# Designing a minibinder against a ricin-type beta-trefoil lectin protein

Target sequence: MKFTLIPASFLMLALSSLASADEVEITLKHNLDGYLSGYCLDIKGGGPDVDPANGLQSHTCYSYRGDLGTDQIFETDKFADNQLYMPEFDVCATLTGIESGATLSLAACDGSAEQSIQFSETGTLSPTADTSLCLTAGLATDQGRGGTSEHQIKSLTLLACSDDRAIFQQWRTRTQAD

Starting binder sequence: RDFKGPLGYTLEELFQILHGQLRDHVRRVIARRFPGASELKQSIMLSEYFAEASKELYRELREVYDEAARRR

The predicted pose of the binder on its target:
């Protein structure tokens, strides 16, 4: 007769099945003129009073530093649902239209076509309804706070995807350093 | 590191100042030398040139700051 073991094998399951949601910056692969930090998708405004209705811009990355770092944080487990979800504000990136020249707002996640944005393997961010359009950092560079900050800002609009614009249209994720 | 050099700036503070001045200068040079190039082409030139120039600027400033910190 063999003794029977072992409640230990029945206990191993509980914690190993926890989902791990990664929080990331979404940053341009090319730093452009923002060498030290590059450019991130960023909620316009700052501080605890930031209004998601202001929408998104391209802003030099905070790299998880300071009180404003959450203005640039997205949750990676929503990418499979084609959602660019910002957990701090409980909002999804929302296109103002599915057309060239559209900008990016923020709204409660509602599963609309305007919130359905594919993050491709090549790093493009495109409406699933029209993958010929790419989220594009603007050519002009502004200084933050009307020129009183060393942080740099570029606009963020849909434009036709093109090889000529690749350095303005190819994004990657970056987790917290350190 | 928060070490301030002889001018009273950290490395990051000084680099940000000089980086902005370098960017503005290079943009003006490109516009003067290549006035027929589209705004897109000028921005690509700026981005490609500036990536190299800013790397060199940062590296040189870091060497200066590292030497200053050693001398105390």
């Amino acid at each position: 007769m063999k003794f029977t073991l072992i409640p230990a094998s029945f206990l191993m399951l509980a914690l190993s099945s926890l989902a791990s949601a990664d929080e990331v910056e979404i940053t341009l692969k090319h730093n452009l003129d923002g060498y030290l930090s590059g450019y991130c998708l960023d909620i316009k405004g700052g501080g605890p009073d930031v209004d998601p209705a202001n929408g998104l811009q391209s802003h030099t990355c905070y790299s998880y530093r300071g009180d404003l770092g959450t203005d640039q944080i997205f949750e990676t487990d929503k990418f499979a649902d084609n959602q660019l979800y910002m957990p701090e504000f409980d909002v999804c990136a929302t296109l103002t239209g599915i057309e060239s020249g559209a900008t990016l707002s923020l709204a409660a996640c509602d599963g609309s076509a305007e919130q359905s944005i594919q993050f491709s393997e090549t790093g493009t961010l495109s409406p699933t309804a029209d993958t010929s359009l790419c989220l594009t950092a603007g050519l002009a560079t502004d200084q933050g706070r009307g020129g009183t900050s060393e942080h740099q800002i570029k606009s963020l609009t849909l434009l036709a995807c093109s090889d000529d614009r690749a350095i303005f249209q190819q994004w990657r994720t970056r987790t917290q350093a350190d | 590191r928060d070490f301030k050099g002889p001018l009273g700036y950290t490395l990051e503070e000084l680099f940000q100042i000089l980086h902005g001045q370098l960017r503005d200068h290079v943009r003006r040079v490109i516009a003067r030398r290549f006035p027929g190039a589209s705004e897109l082409k000028q921005s690509i030139m700026l981005s490609e040139y500036f990536a190299e120039a800013s790397k060199e600027l940062y590296r040189e400033l870091r060497e200066v700051y590292d030497e200053a910190a050693r001398r105390r």

All structures and outcomes here were computed rather than measured, so every statement about binding is a prediction.

## Round 1: Gln16 to Asn, Arg27 to Tyr, Leu40 to Met

The starting binder was the first template, the design to which mutations were applied. On its first helix, Gln16 rested against the target's Glu150, and Arg27 grazed Asp33 and Thr141. On its second, Leu40 nestled among the target's Leu139, Asp164, Arg165 and Phe168.

The modelled interface deteriorated. Asn16 hydrogen-bonded to the backbone of target Ser149 and Glu150, and Tyr27 to Asp33, but Met40 kept only Leu139. The lost packing may have outweighed the new bonds.

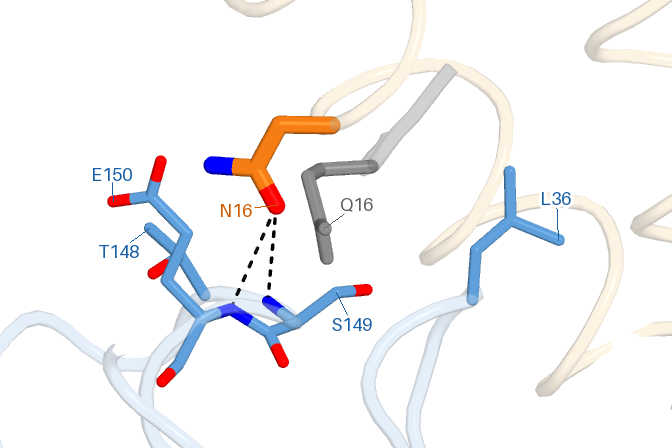
Gln16 to Asn near target Thr148, Ser149 and Glu150, with the old side chain gray, the new one orange and target residues blue. These views use one predicted model apiece and draw its polar contacts as dashes; some don't hold up in repeat predictions, and the text doesn't count them.

## Round 2: Glu12 to Leu, Leu40 to Asn, Ala51 to Tyr

Leu40 was mutated alongside Glu12, which had no stable target contact, and Ala51, which brushed the target's His30.

The modelled interface deteriorated sharply, leaving no reliable placement for the binder. Polar asparagine may suit the Leu139 and Phe168 patch poorly, or tyrosine may have crowded position 51.

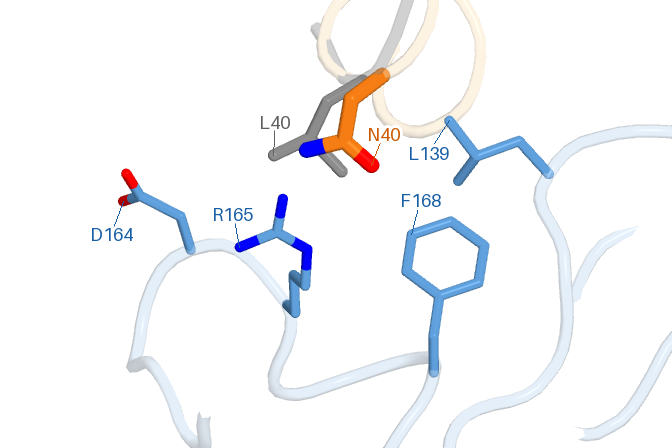
Leu40 to Asn, overlaid on the template's pose, with target Leu139, Asp164, Arg165 and Phe168.

## Round 3: Ile44 to Trp

Ile44, one helical turn from Leu40, lay against the target's Phe168.

With this mutation, the modelled interface deteriorated. Trp44 touched the target's Asp164 and Ile167 instead, suggesting that its broad ring could not fit where isoleucine had sat.

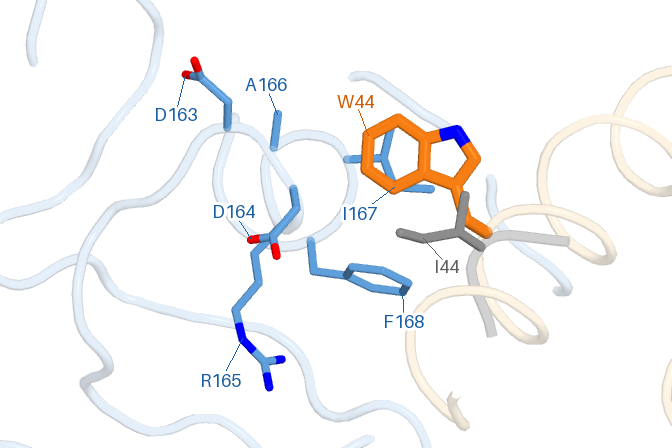
Ile44 to Trp beside target Asp164, Ile167 and Phe168.

## Round 4: Leu40 to Gln, Phe50 to Val, Lys55 to Asn

These second-helix residues touched different parts of the target: Leu40 the Leu139 and Phe168 patch, Phe50 Asp33, and Lys55 Tyr35.

A large deterioration of the modelled interface followed, and the binder's position became uncertain. Greater polarity at 40 and shorter reach at 50 and 55 could each have cost packing.

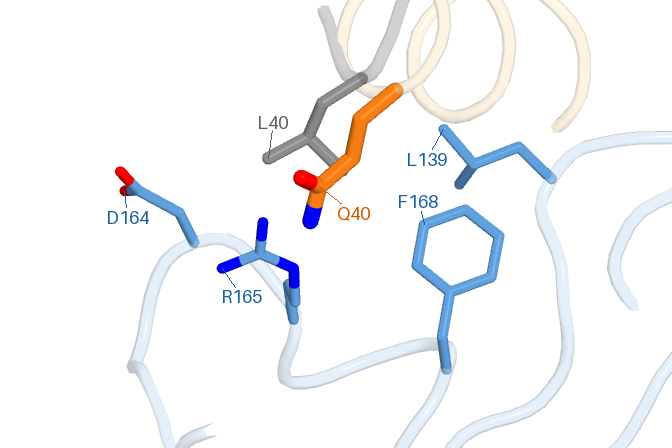
Leu40 to Gln, superimposed on the template's pose, among target Leu139, Asp164, Arg165 and Phe168.

## Round 5: Ile44 to Tyr

The only mutation was at Ile44, the partner of target Phe168.

The modelled interface deteriorated severely, with no dependable docking arrangement. As with tryptophan, a rigid ring probably fitted worse than a compact branched chain, though the contacts do not explain why tyrosine cost more.

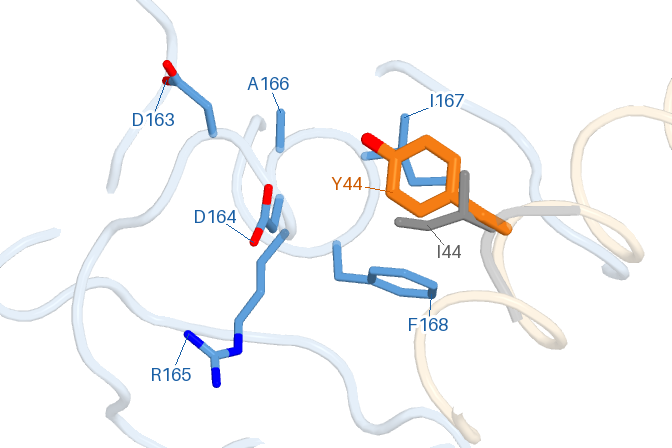
Ile44 to Tyr beside target residues Asp163 through Phe168.

## Round 6: Phe15 to Tyr, Arg23 to Asn, Leu40 to Gln

Phe15 covered the target's Tyr35 and Leu36, while Arg23 leaned on Asp33 and hydrogen-bonded to Gln152. Leu40 occupied its usual patch.

Here the modelled interface deteriorated greatly, and no trustworthy pose emerged. Asparagine lacks arginine's reach and charge, but the glutamine shared with round 4 could also have been responsible.

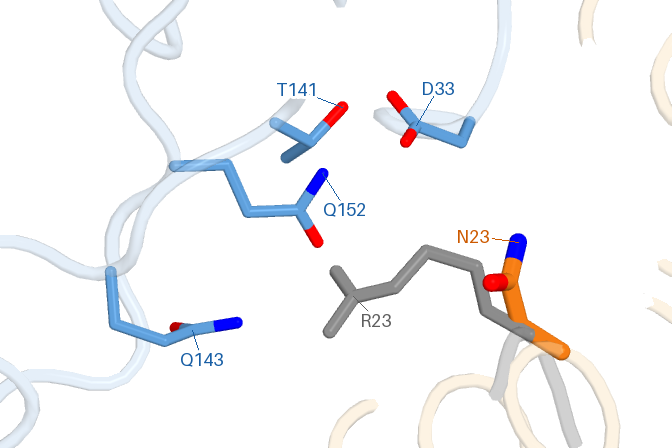
Arg23 to Asn, overlaid on the template's pose, with target Asp33, Thr141, Gln143 and Gln152.

## Round 7: Phe15 to Met, Leu40 to Val, Ser47 to Asp

Phe15 and Leu40 met the target's Tyr35 and Phe168 regions respectively, and Ser47 sat against its Leu32.

The modelled interface deteriorated steeply, and the binder could not be placed with confidence. Valine may have been too short, and aspartate may have put a charge against a hydrophobic neighbour; the methionine's effect could not be separated from theirs.

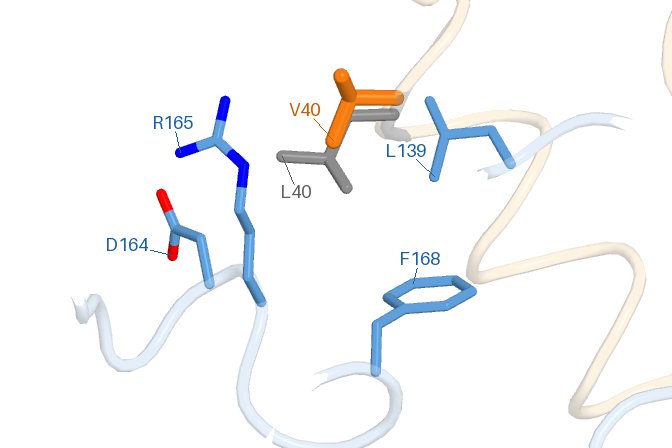
Leu40 to Val, superimposed on the template's pose, with target Leu139, Asp164, Arg165 and Phe168.

## Round 8: Leu40 to Met

This time Leu40, bridging the target's Leu139 and Phe168, was mutated alone.

The modelled interface deteriorated dramatically, yielding no credible pose. Methionine is also hydrophobic, so leucine's branched shape probably mattered. The same mutation accompanied a smaller loss in round 1, where the added hydrogen bonds perhaps compensated. The starting binder remained the template.

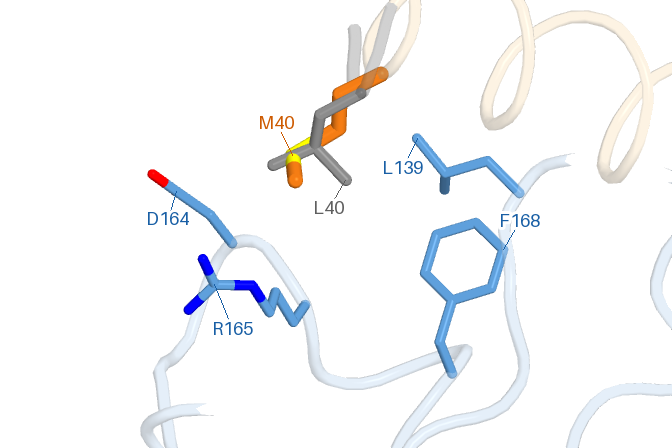
Leu40 to Met among target Leu139, Asp164, Arg165 and Phe168.

## Round 9: Phe15 to Val, His19 to Phe, Arg27 to Ile

Along the first helix, Phe15 touched the target's Tyr35 and Leu36, His19 hydrogen-bonded to the Asp33 backbone, and Arg27 skimmed Asp33 and Thr141.

The modelled interface improved, and this design became the template. Val15 retained only Leu36, Phe19 met Tyr35 through packing and a backbone hydrogen bond, and Ile27 made no lasting contact. The binder's unmutated Arg23 traded its packing on Asp33 for a salt bridge, and also hydrogen-bonded to and packed against Thr141. That rearrangement may explain the gain, though no individual mutation can be credited.

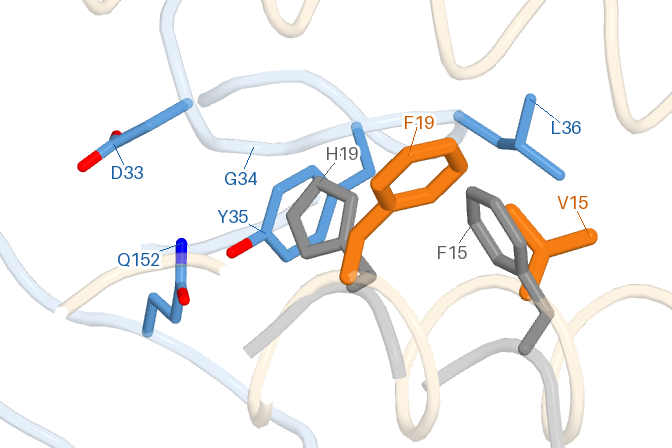
His19 to Phe and Phe15 to Val, with target Asp33, Gly34, Tyr35, Leu36 and Gln152.

## Round 10: Gln16 to Arg, Phe19 to His, Phe50 to Met

In this template, Gln16, Phe19 and Phe50 all touched the target's Tyr35. Gln16 also reached Glu150, and Phe50 reached Asp33.

The modelled interface improved, so all three mutations were carried forward. Arg16 kept both neighbours and formed a salt bridge with Glu150. His19 regained its bond to the Asp33 backbone while resting on Tyr35, and Met50 touched only Asp33. Elsewhere, Arg23 recovered its packing on Asp33, and Val15 lost Leu36. The new charge pair was a plausible, but not isolated, source of the gain.

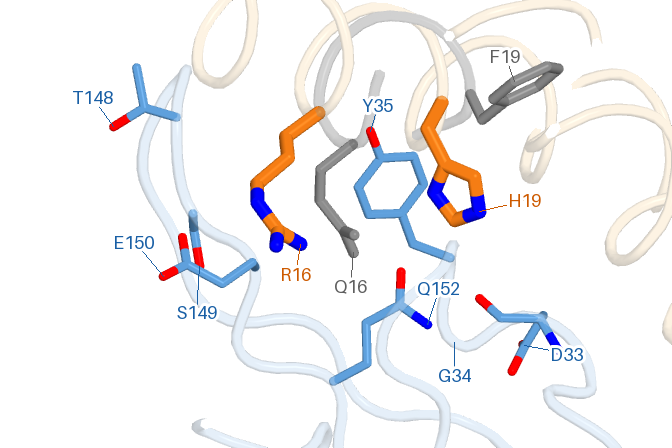
Gln16 to Arg and Phe19 to His, near target Asp33, Tyr35, Ser149 and Glu150.

## Round 11: Val15 to Phe

Val15 now touched only the target's Tyr35, and this mutation restored the starting residue.

The result was an improved modelled interface and a new template. Phe15 spanned both Tyr35 and Leu36, probably burying hydrophobic surface that valine was too short to cover. Round 9 may therefore have gained despite its valine.

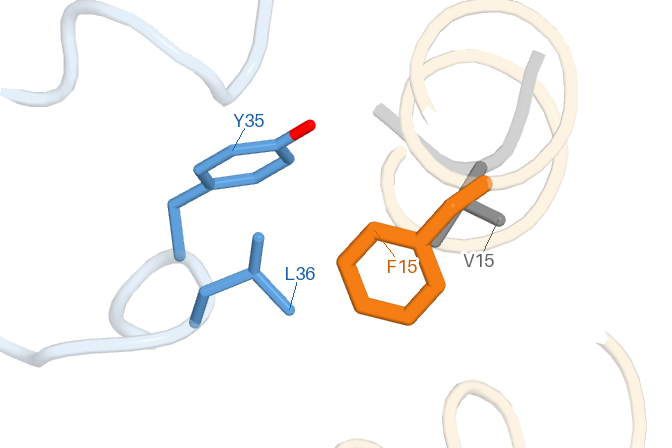
Val15 to Phe against target Tyr35 and Leu36.

## Round 12: Arg16 to Glu, Glu39 to Ser, Glu48 to Ser

Arg16 lay along the target's Tyr35 and Thr148 and paired with Glu150. On the second helix, Glu39 rested on target Leu139, and Glu48 grazed His30.

The modelled interface deteriorated. Glu16 lost Thr148 and placed a negative charge near Glu150, likely turning attraction into repulsion. Ser39 scarcely reached Leu139, which may have added to the loss, while Ser48 still brushed His30.

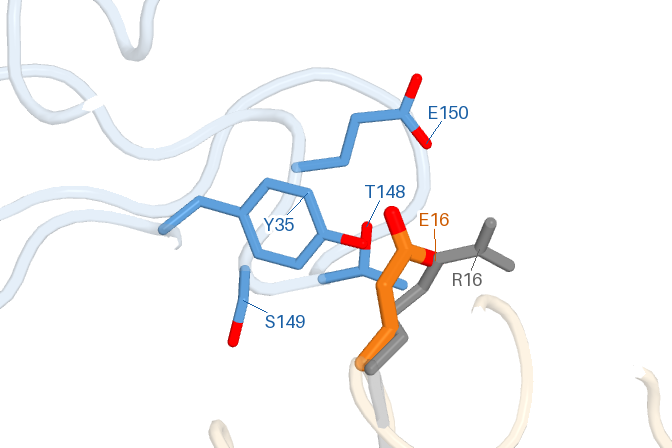
Arg16 to Glu near target Tyr35, Thr148, Ser149 and Glu150.

## Round 13: His19 to Lys, Leu40 to Glu, Ile44 to Arg

His19 now hydrogen-bonded to the target's Ser149 and Gly34 backbone and packed against Tyr35. Leu40 touched Leu139, Arg165 and Phe168, with Ile44 also on Phe168.

The modelled interface deteriorated heavily. The binder adopted another pose, in which none of the new residues held a contact. Charges probably suited the hydrophobic patch poorly, and losing histidine's bonds may have contributed.

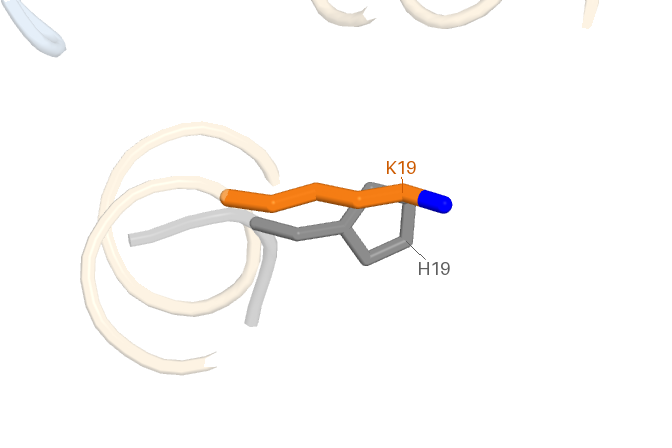
His19 to Lys, with the template overlaid on the new pose and no target residue near enough to draw.

## Round 14: Ser43 to Leu, Ile44 to Lys, Ser47 to Met

Ser43, Ile44 and Ser47 faced the target's Leu139, Phe168 and Leu32, respectively.

A major deterioration of the modelled interface came with a changed pose, and all three positions lost steady contact. Larger residues may not have fitted where the serines sat, and lysine brought charge to a nonpolar site.

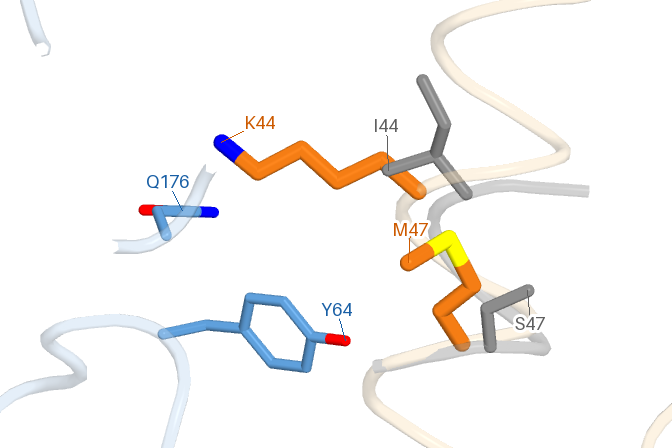
Ser47 to Met and Ile44 to Lys, with the template overlaid on the new pose, near target Tyr64 and Gln176.

## Round 15: Phe15 to Val, Glu39 to Phe, Glu48 to Trp

Phe15 spanned the target's Tyr35 and Leu36, Glu39 touched Leu139, and Glu48 only just reached His30.

The modelled interface deteriorated drastically. The binder docked differently, with no stable contacts from the new residues. Valine alone, in the round 10 design, had preserved the pose, so the added aromatic bulk or lost negative charges probably contributed.

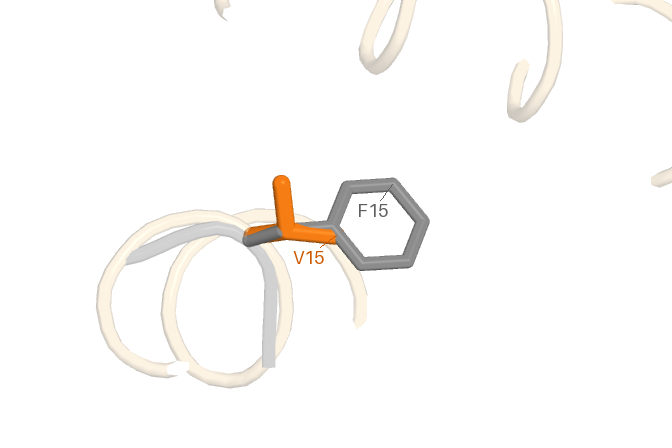
Phe15 to Val, with the template superimposed on the new pose and no target residue within drawing range.

## Round 16: Glu39 to Pro, Met45 to Ile, Ala51 to Ser

Glu39 leaned on the target's Leu139, Met45 had no regular partner, and Ala51 shared a backbone-to-backbone hydrogen bond with Leu32.

The modelled interface was essentially unchanged, and the template stayed. Pro39 grazed Leu139, Ile45 remained out of contact, and Ser51 only brushed His30, Asn31 and Leu32. The binder's Arg23 also lost its packing on Thr141. The contacts do not explain why these losses cost so little.

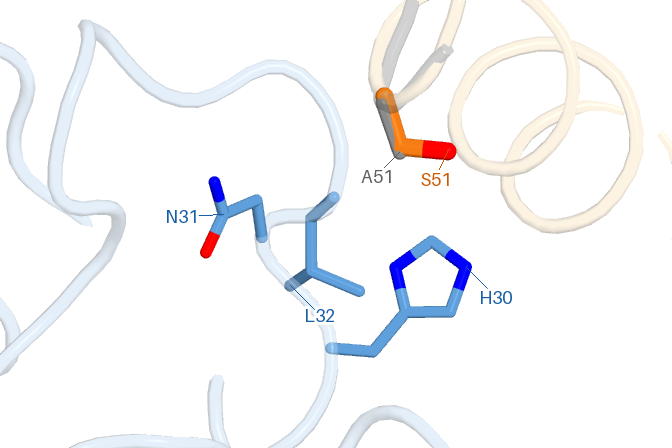
Ala51 to Ser beside target His30, Asn31 and Leu32.

## Round 17: Leu40 to Lys, Ile44 to Phe, Met50 to Tyr

Leu40 and Ile44 shared the target's Phe168 patch, while Met50 lay against Asp33.

The modelled interface deteriorated by a wide margin, as the binder shifted pose and all three positions lost steady contact. Charge at 40 and a ring at 44 were plausible causes, consistent with earlier rounds, though tyrosine's part was unresolved.

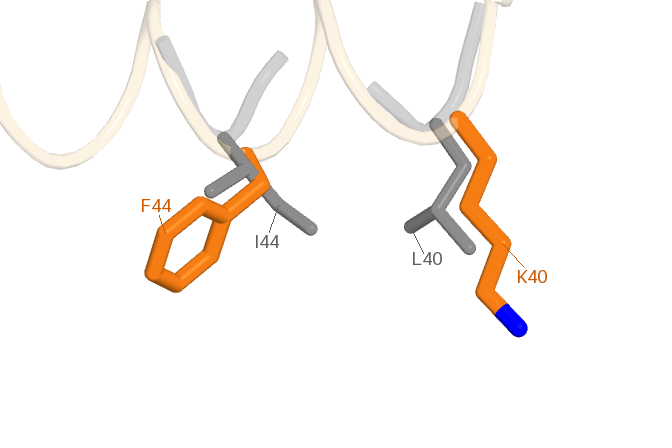
Leu40 to Lys and Ile44 to Phe, with the template overlaid on the new pose and no target residue close enough to show.

## The resulting design

The best design came from round 11: RDFKGPLGYTLEELFRILHGQLRDHVIRVIARRFPGASELKQSIMLSEYMAEASKELYRELREVYDEAARRR

It differed from the start by Gln16 to Arg, Arg27 to Ile and Phe50 to Met. Its modelled interface was greatly improved and confidently predicted.

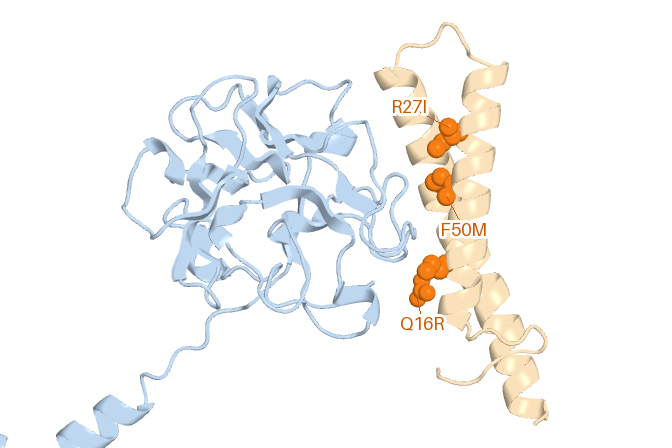
The whole complex, with the target pale blue, the binder pale orange and side chains that differ from the start as orange spheres.

## What this target wants from a binder

On the first helix, the predictions favor phenylalanine at 15 across the target's Tyr35 and Leu36. Evidence from combined mutations supports arginine at 16 and 23, paired with target Glu150 and Asp33, and argues against an acid at 16. Histidine at 19 supplies both packing and hydrogen bonds, although phenylalanine was tolerated.

On the second helix, they favor branched hydrophobic residues against the target's Leu139 and Phe168: leucine at 40 and isoleucine at 44. Every design replacing either fared worse, with the clearest evidence against methionine at 40 and tyrosine or tryptophan at 44. Polar or charged replacements there also look unfavorable.

More tentatively, the predictions favor keeping binder positions 43, 47 and 51 small, with Met50 against target Asp33 and Tyr58 against Leu36. Positions 39 and 45 appear more forgiving, though aromatic bulk at 39 and 48 together is best avoided.